# Editing an antibody Fv against an RlpA family protein

The target is a septal ring lytic transglycosylase RlpA family protein from Azospirillaceae, possibly a single domain of it.

Target sequence: MRTILAVFAVLFATFQPSVAQESQSGTVQQQGEASYFRGGQDGNTKTATGEGVDPNGNTAASRDLPLGTEATVTNKETGQSTDVRINDRGPSRDDRVIDLSKKAAEDIGMEKTGTAPVTVEADPAKQKDPRTREALEQLGEKR

Starting Fv: VH: QVQLQESGPGLVAPSQSLSITCTVSGFSLTDHSVNWVRQPPGKGLEWLGMIDDEGDTSYNSALKSRLSISKDNSKSQVFLKMNSLHTDDTARYYCARSKKGFFGYWGQGTTVTVSS VL: DIVLTQSPASLSASVGETVTITCRASGNGNKRLAWYQQKQGKSPQLLVYYADVLADGVPSRFSGSGSGTQYSLKINSLQPDDFGSYYCQHRNDDIYTFGGGTKLEIK

The site combines target strand residues Gln31, Gly32, Glu33, Ala116 and Pro117 with loop residues Lys76, Glu77, Thr115 and the highly charged stretch from Ser92 to Arg96. HC and LC mark the binder's heavy and light chains, and numbering runs sequentially along each chain, not by an antibody scheme.

However plausible they look, all structures and binding effects here are computed predictions, not measurements. Each variant is compared with the working design, the best one so far.

## The light chain around target Glu33 and Lys76

The first variant has histidine in place of LC Tyr50 and arginine in place of LC Asp94. Predicted binding is far weaker, and no reliable pose emerges. The tyrosine lies against target Gln31, Gly32, Glu33, Lys76 and Pro117 and hydrogen-bonds to Glu33, while the aspartate forms a salt bridge with target Arg93. A smaller ring and a reversed charge could each do harm.

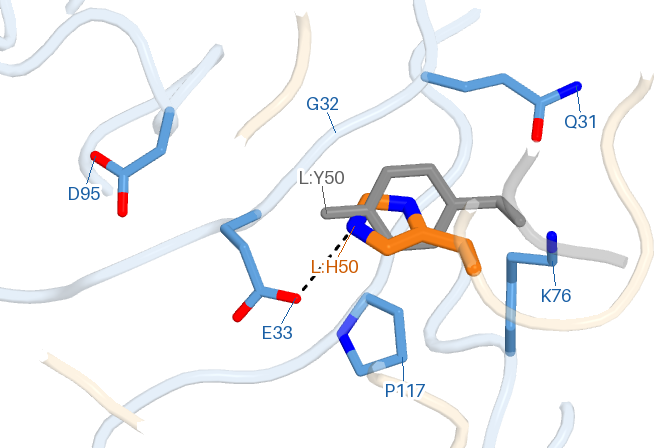
Histidine in place of LC Tyr50 near target Glu33 and Pro117, with the old side chain gray, the new one orange and target residues blue. Dashes in these pictures mark polar contacts in a single prediction; the text follows the consensus of the predictions, so the two can differ.

With tyrosine in place of LC Asn30, predicted affinity falls steeply. The asparagine in CDR-L1 rests against target Glu77. The variant has no dependable pose, so crowding by the larger ring is only a guess.

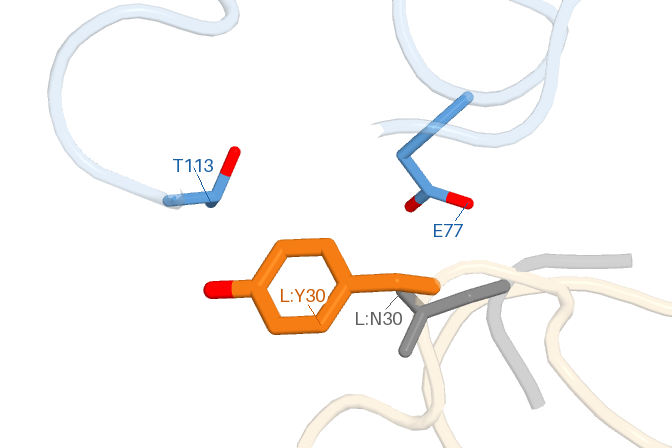
Tyrosine in place of LC Asn30, with target Glu77 and Thr113.

Next come glutamine in place of LC Arg32 and histidine in place of LC Asp94. Predicted binding is much weaker, and the binder's placement is uncertain. The arginine contacts target Pro117 and pairs its charge with Glu33. Both edits remove a salt bridge partner, and their effects cannot be separated.

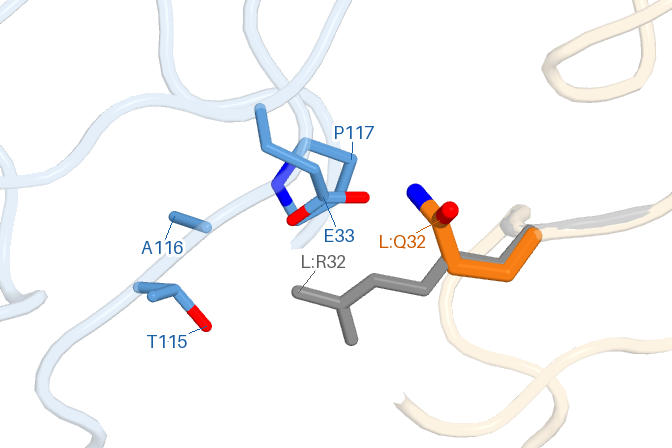
Glutamine in place of LC Arg32, overlaid on the earlier pose with target Glu33 and Pro117.

Arginine in place of LC Tyr49, together with leucine in place of LC Tyr50, makes predicted affinity fall sharply. No credible complex results. Tyr49 is a framework residue touching target Gln31, so this variant gives up two aromatic surfaces there, along with Tyr50's hydrogen-bonding hydroxyl.

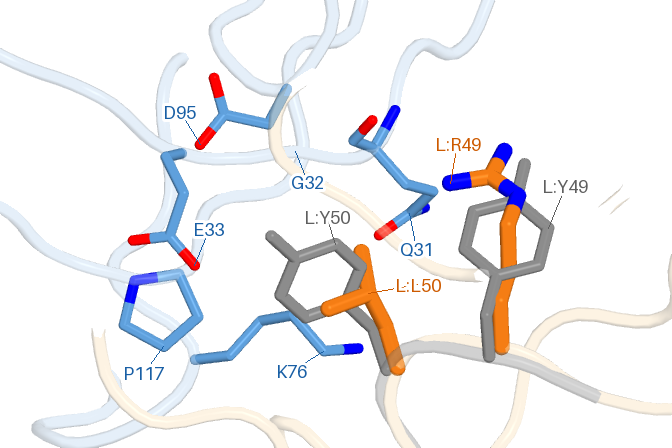
Arginine and leucine in place of LC Tyr49 and Tyr50, overlaid on the earlier pose with target Gln31 to Glu33.

Another variant puts isoleucine in place of LC Arg32 and glutamate in place of LC Tyr50. Predicted binding is far weaker, with the pose unresolved. In the working design's geometry, target Glu33 would lose two polar partners and gain an acidic neighbor, a likely source of repulsion.

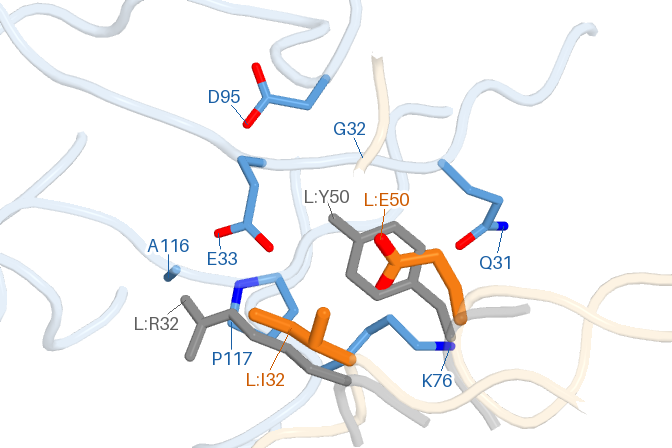
Isoleucine and glutamate in place of LC Arg32 and Tyr50, overlaid on the earlier pose with target Glu33 and Pro117.

With methionine in place of LC Lys31 and asparagine in place of LC Asp52, predicted affinity rises. The pose shifts. Methionine lies against target Lys76 as the lysine did, and position 52 trades its salt bridge with Lys76 for a hydrogen bond. Keeping the contact without a second positive charge may help, though neither edit is tested alone. Both enter the working design.

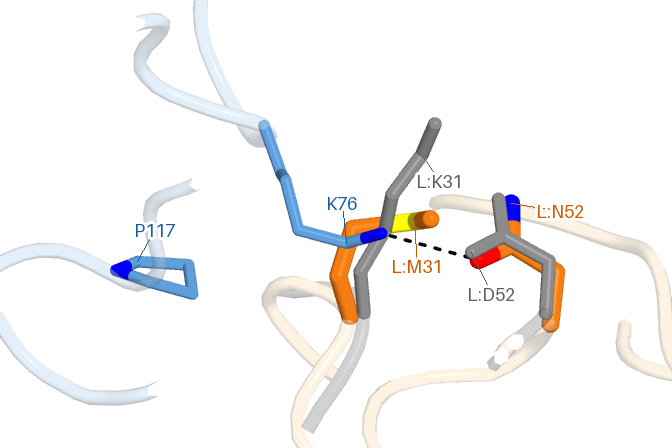
Methionine and asparagine in place of LC Lys31 and Asp52, with target Lys76 and Pro117.

Serine in place of LC Tyr50 leaves predicted binding far weaker, without a trustworthy pose. This single edit isolates the tyrosine's importance. Serine keeps a hydroxyl, but probably cannot reach target Glu33 or cover the surface from Gln31 to Pro117.

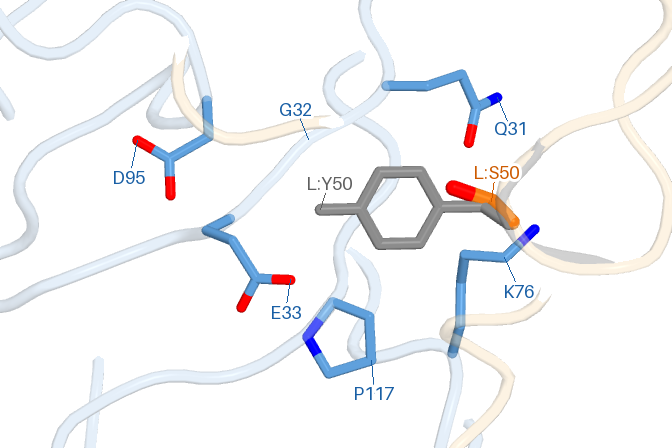
Serine in place of LC Tyr50, overlaid on the earlier pose with target Gln31, Glu33 and Pro117.

For arginine in place of both LC Tyr50 and LC Asp94, predicted affinity falls a long way. The binder finds no convincing position. Arginine at 50 could in principle pair with target Glu33, but lacks the ring and would sit near Lys76, while arginine at 94 would face target Arg93.

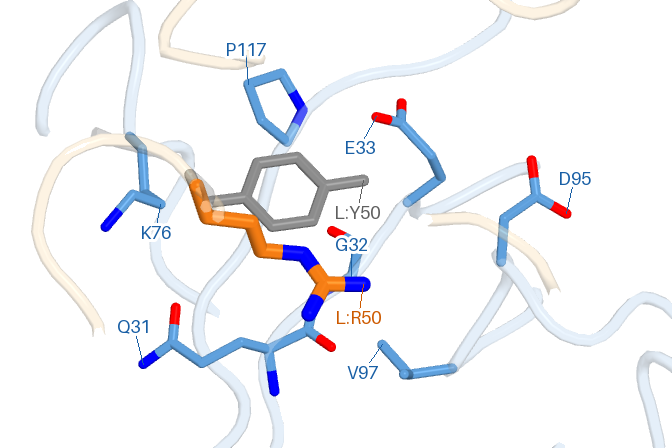
Arginine in place of LC Tyr50, overlaid on the earlier pose with target Glu33 and Lys76.

## The CDR3 loops and neighboring positions

Asparagine in place of LC Arg91 is combined with glutamate in place of LC Asp94. Predicted binding is much weaker, and the pose is unreliable. The arginine forms a salt bridge with target Asp95, which a short neutral amide cannot reproduce. Glutamate preserves the charge at 94, though its added length may also matter.

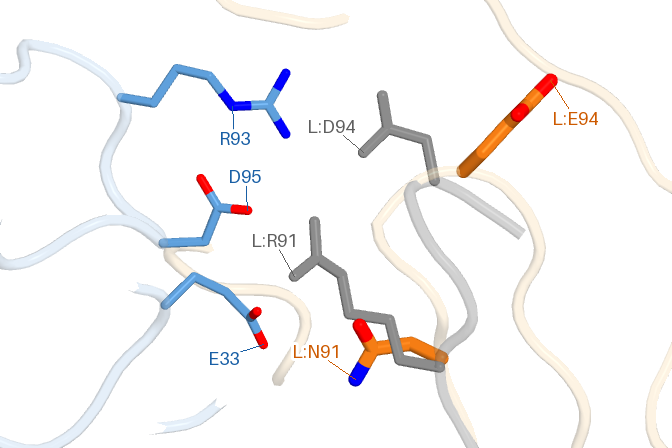
Asparagine and glutamate in place of LC Arg91 and Asp94, overlaid on the earlier pose with target Arg93 and Asp95.

With asparagine in place of HC Lys100, predicted binding is stronger. The lysine in CDR-H3 only grazes target Gln31, Asp94, Asp95 and Val97. In a shifted pose, the asparagine hydrogen-bonds to the backbone of Gln31, suggesting that a short, well-placed amide serves better than a long, loosely held charge. The working design takes this edit.

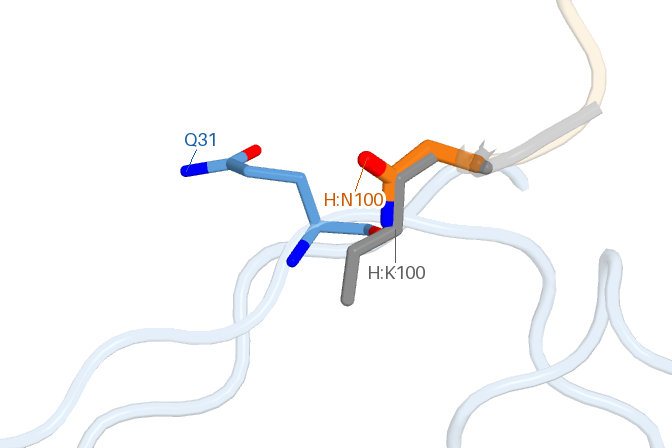
Asparagine in place of HC Lys100 beside target Gln31, with the old binder overlaid on the new pose.

Asparagine in place of LC Asp56 leaves predicted affinity about level. Neither side chain keeps a lasting contact with the target, which fits the lack of effect. The aspartate stays.

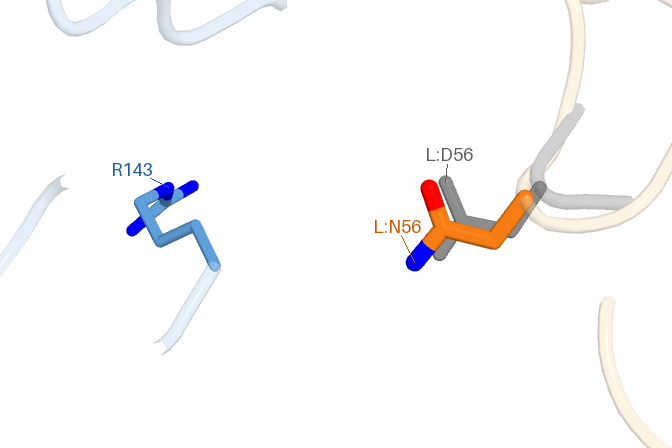
Asparagine in place of LC Asp56, with target Arg143.

When the edits are leucine in place of HC Asp53 and arginine in place of HC Gly101, predicted affinity falls. Position 53 goes from brushing target Ser92 to brushing Arg93. The arginine, where glycine scarcely met the target, contacts Glu33 and bridges to Asp95, but approaches target Arg93 and Arg96. The pose moves, costing LC Arg32 its packing on Glu33, LC Arg91 its packing on Asp95 and LC Asp94 its salt bridge. The new ion pair apparently does not repay these losses.

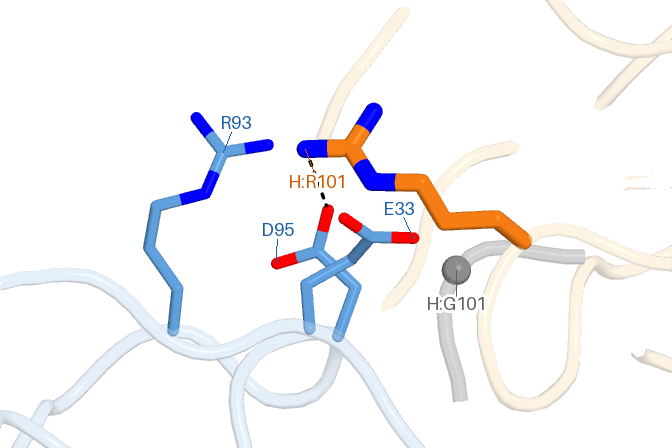
Arginine in place of HC Gly101, with target Glu33, Arg93 and Asp95.

Histidine in place of LC Arg32, with aspartate back in place of LC Asn52, makes predicted binding far weaker. No pose can be trusted. Aspartate at 52 paired with target Lys76 in the starting design, so suspicion falls on the histidine, which is short and mostly neutral and thus a poor partner for target Glu33.

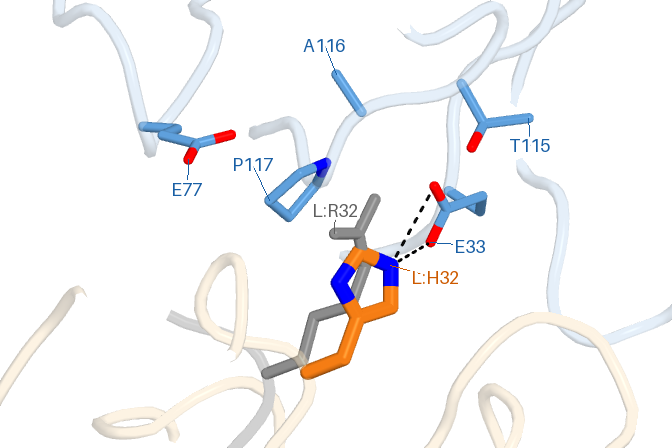
Histidine in place of LC Arg32, with target Glu33 and Pro117.

Given glycine in place of HC Asn100 and phenylalanine in place of LC Arg91, predicted affinity falls heavily. Glycine loses the bond to the target Gln31 backbone. Phenylalanine touches target Glu33 but cannot replace the arginine's salt bridges to Glu33 and Asp95. As the pose shifts, HC His32 loses its hydrogen bond to target Asp94, and HC Lys99 nears the like-charged target Arg63.

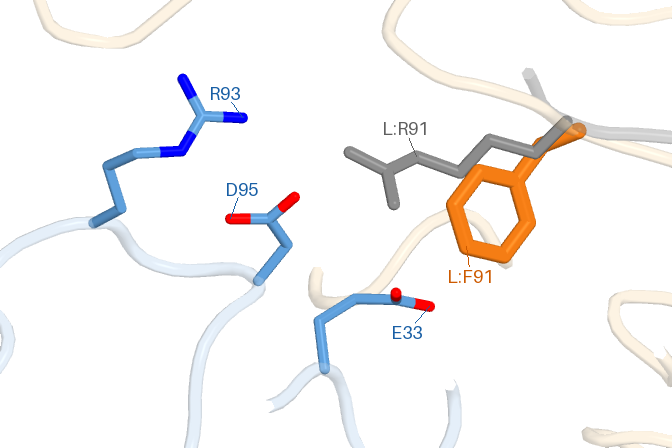
Phenylalanine in place of LC Arg91, with target Glu33, Arg93 and Asp95.

## The target's Ser92 loop and the strands beside it

A further variant carries asparagine in place of HC Asp53 and arginine in place of LC Tyr96. Predicted binding is stronger. Where the aspartate hardly reached target Ser92, asparagine hydrogen-bonds to the backbone of Ser92 and Asp94 and rests against Asp94. New hydrogen bonds link HC Ser33 to target Asp94, HC Glu54 to Ser92 and LC Asn30 to Glu77. HC His32 loses its bond to target Asp94, and LC Asp94 loses both its bridge to Arg93 and its unfavorable approach to Asp95.

A neutral amide plausibly suits this acidic spot better than a carboxylate. LC position 96 makes no persistent target contact before or after, but an indirect contribution remains possible. Both edits join the working design.

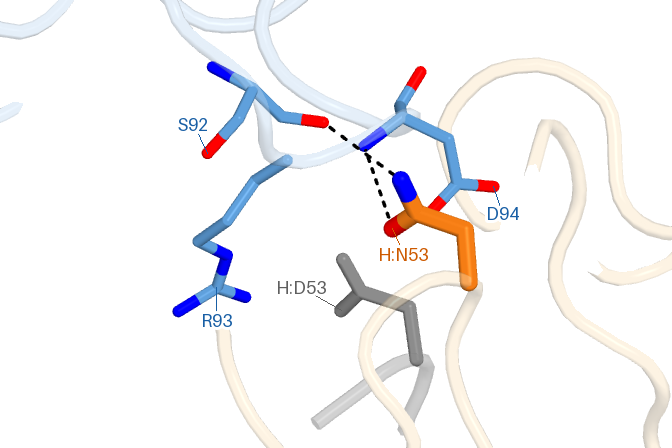
Asparagine in place of HC Asp53, with target Ser92, Arg93 and Asp94.

With lysine in place of LC Arg91, predicted affinity is essentially unchanged. Lysine keeps the salt bridges to target Glu33 and Asp95, suggesting that a long positive side chain is what counts. LC Asp93 and LC Asp94 gain bridges to target Arg93, while HC Asn53 loses its hold on target Asp94. The arginine is retained.

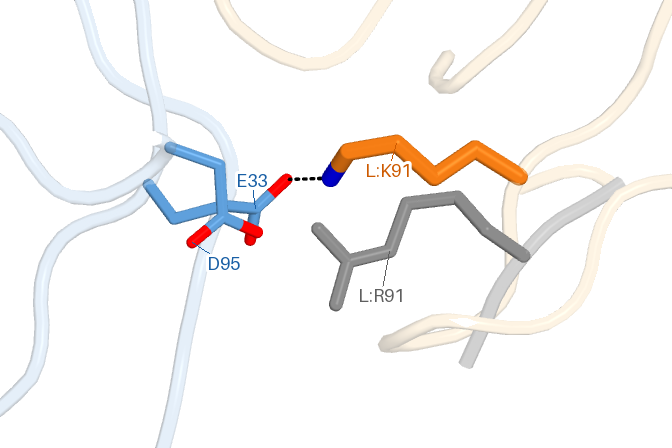
Lysine in place of LC Arg91, with target Glu33 and Asp95.

Phenylalanine in place of LC Arg32, alongside serine in place of LC Tyr50, gives much weaker predicted binding and no well-defined pose. In the working design, the arginine now also hydrogen-bonds to target Thr115, and the tyrosine to the Glu33 backbone. Serine was already very costly alone, so this says little about phenylalanine.

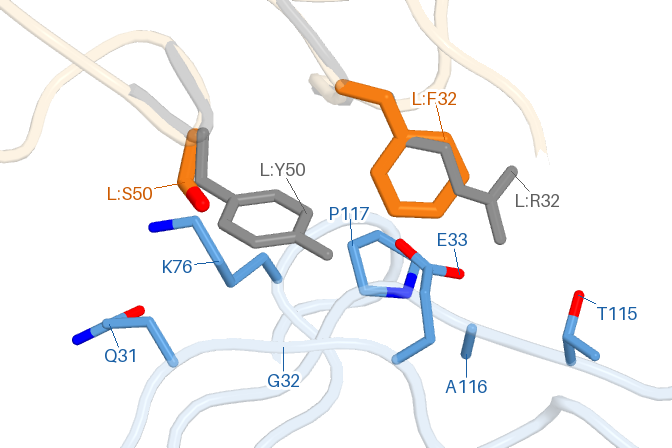
Phenylalanine and serine in place of LC Arg32 and Tyr50, overlaid on the earlier pose with target Glu33, Thr115 and Pro117.

## The whole interface

The best design overall carries LC Met31, LC Asn52, LC Arg96, HC Asn53 and HC Asn100. Its predicted binding is far stronger than the starting design's, and its interface is modelled with confidence.

Final Fv: VH: QVQLQESGPGLVAPSQSLSITCTVSGFSLTDHSVNWVRQPPGKGLEWLGMIDNEGDTSYNSALKSRLSISKDNSKSQVFLKMNSLHTDDTARYYCARSKNGFFGYWGQGTTVTVSS VL: DIVLTQSPASLSASVGETVTITCRASGNGNMRLAWYQQKQGKSPQLLVYYANVLADGVPSRFSGSGSGTQYSLKINSLQPDDFGSYYCQHRNDDIRTFGGGTKLEIK

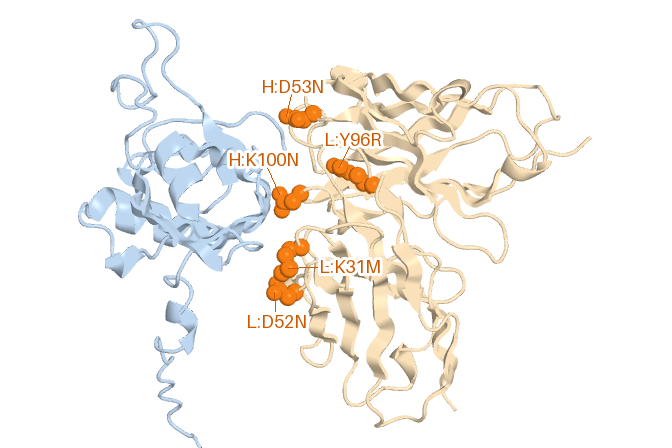
The final complex, with the target pale blue, the binder pale orange and side chains that differ from the start as orange spheres.

The predictions favor a binder built around target Glu33. LC Tyr50 supplies a broad ring and a hydrogen bond, LC Arg32 a salt bridge and contact with Pro117, and arginine or lysine at LC 91 bridges Glu33 and Asp95. Around this core they favor neutral side chains: LC Met31 and Asn52 at target Lys76, LC Asn30 at Glu77, HC Asn100 at the Gln31 backbone and HC Asn53 along the Ser92 loop.

They argue against replacing LC Tyr50 or putting tyrosine at LC 30. On the evidence of paired edits only, they also disfavor removing the positive charge at LC 32 or 91, and placing arginine at HC 101, close to the target's own arginines.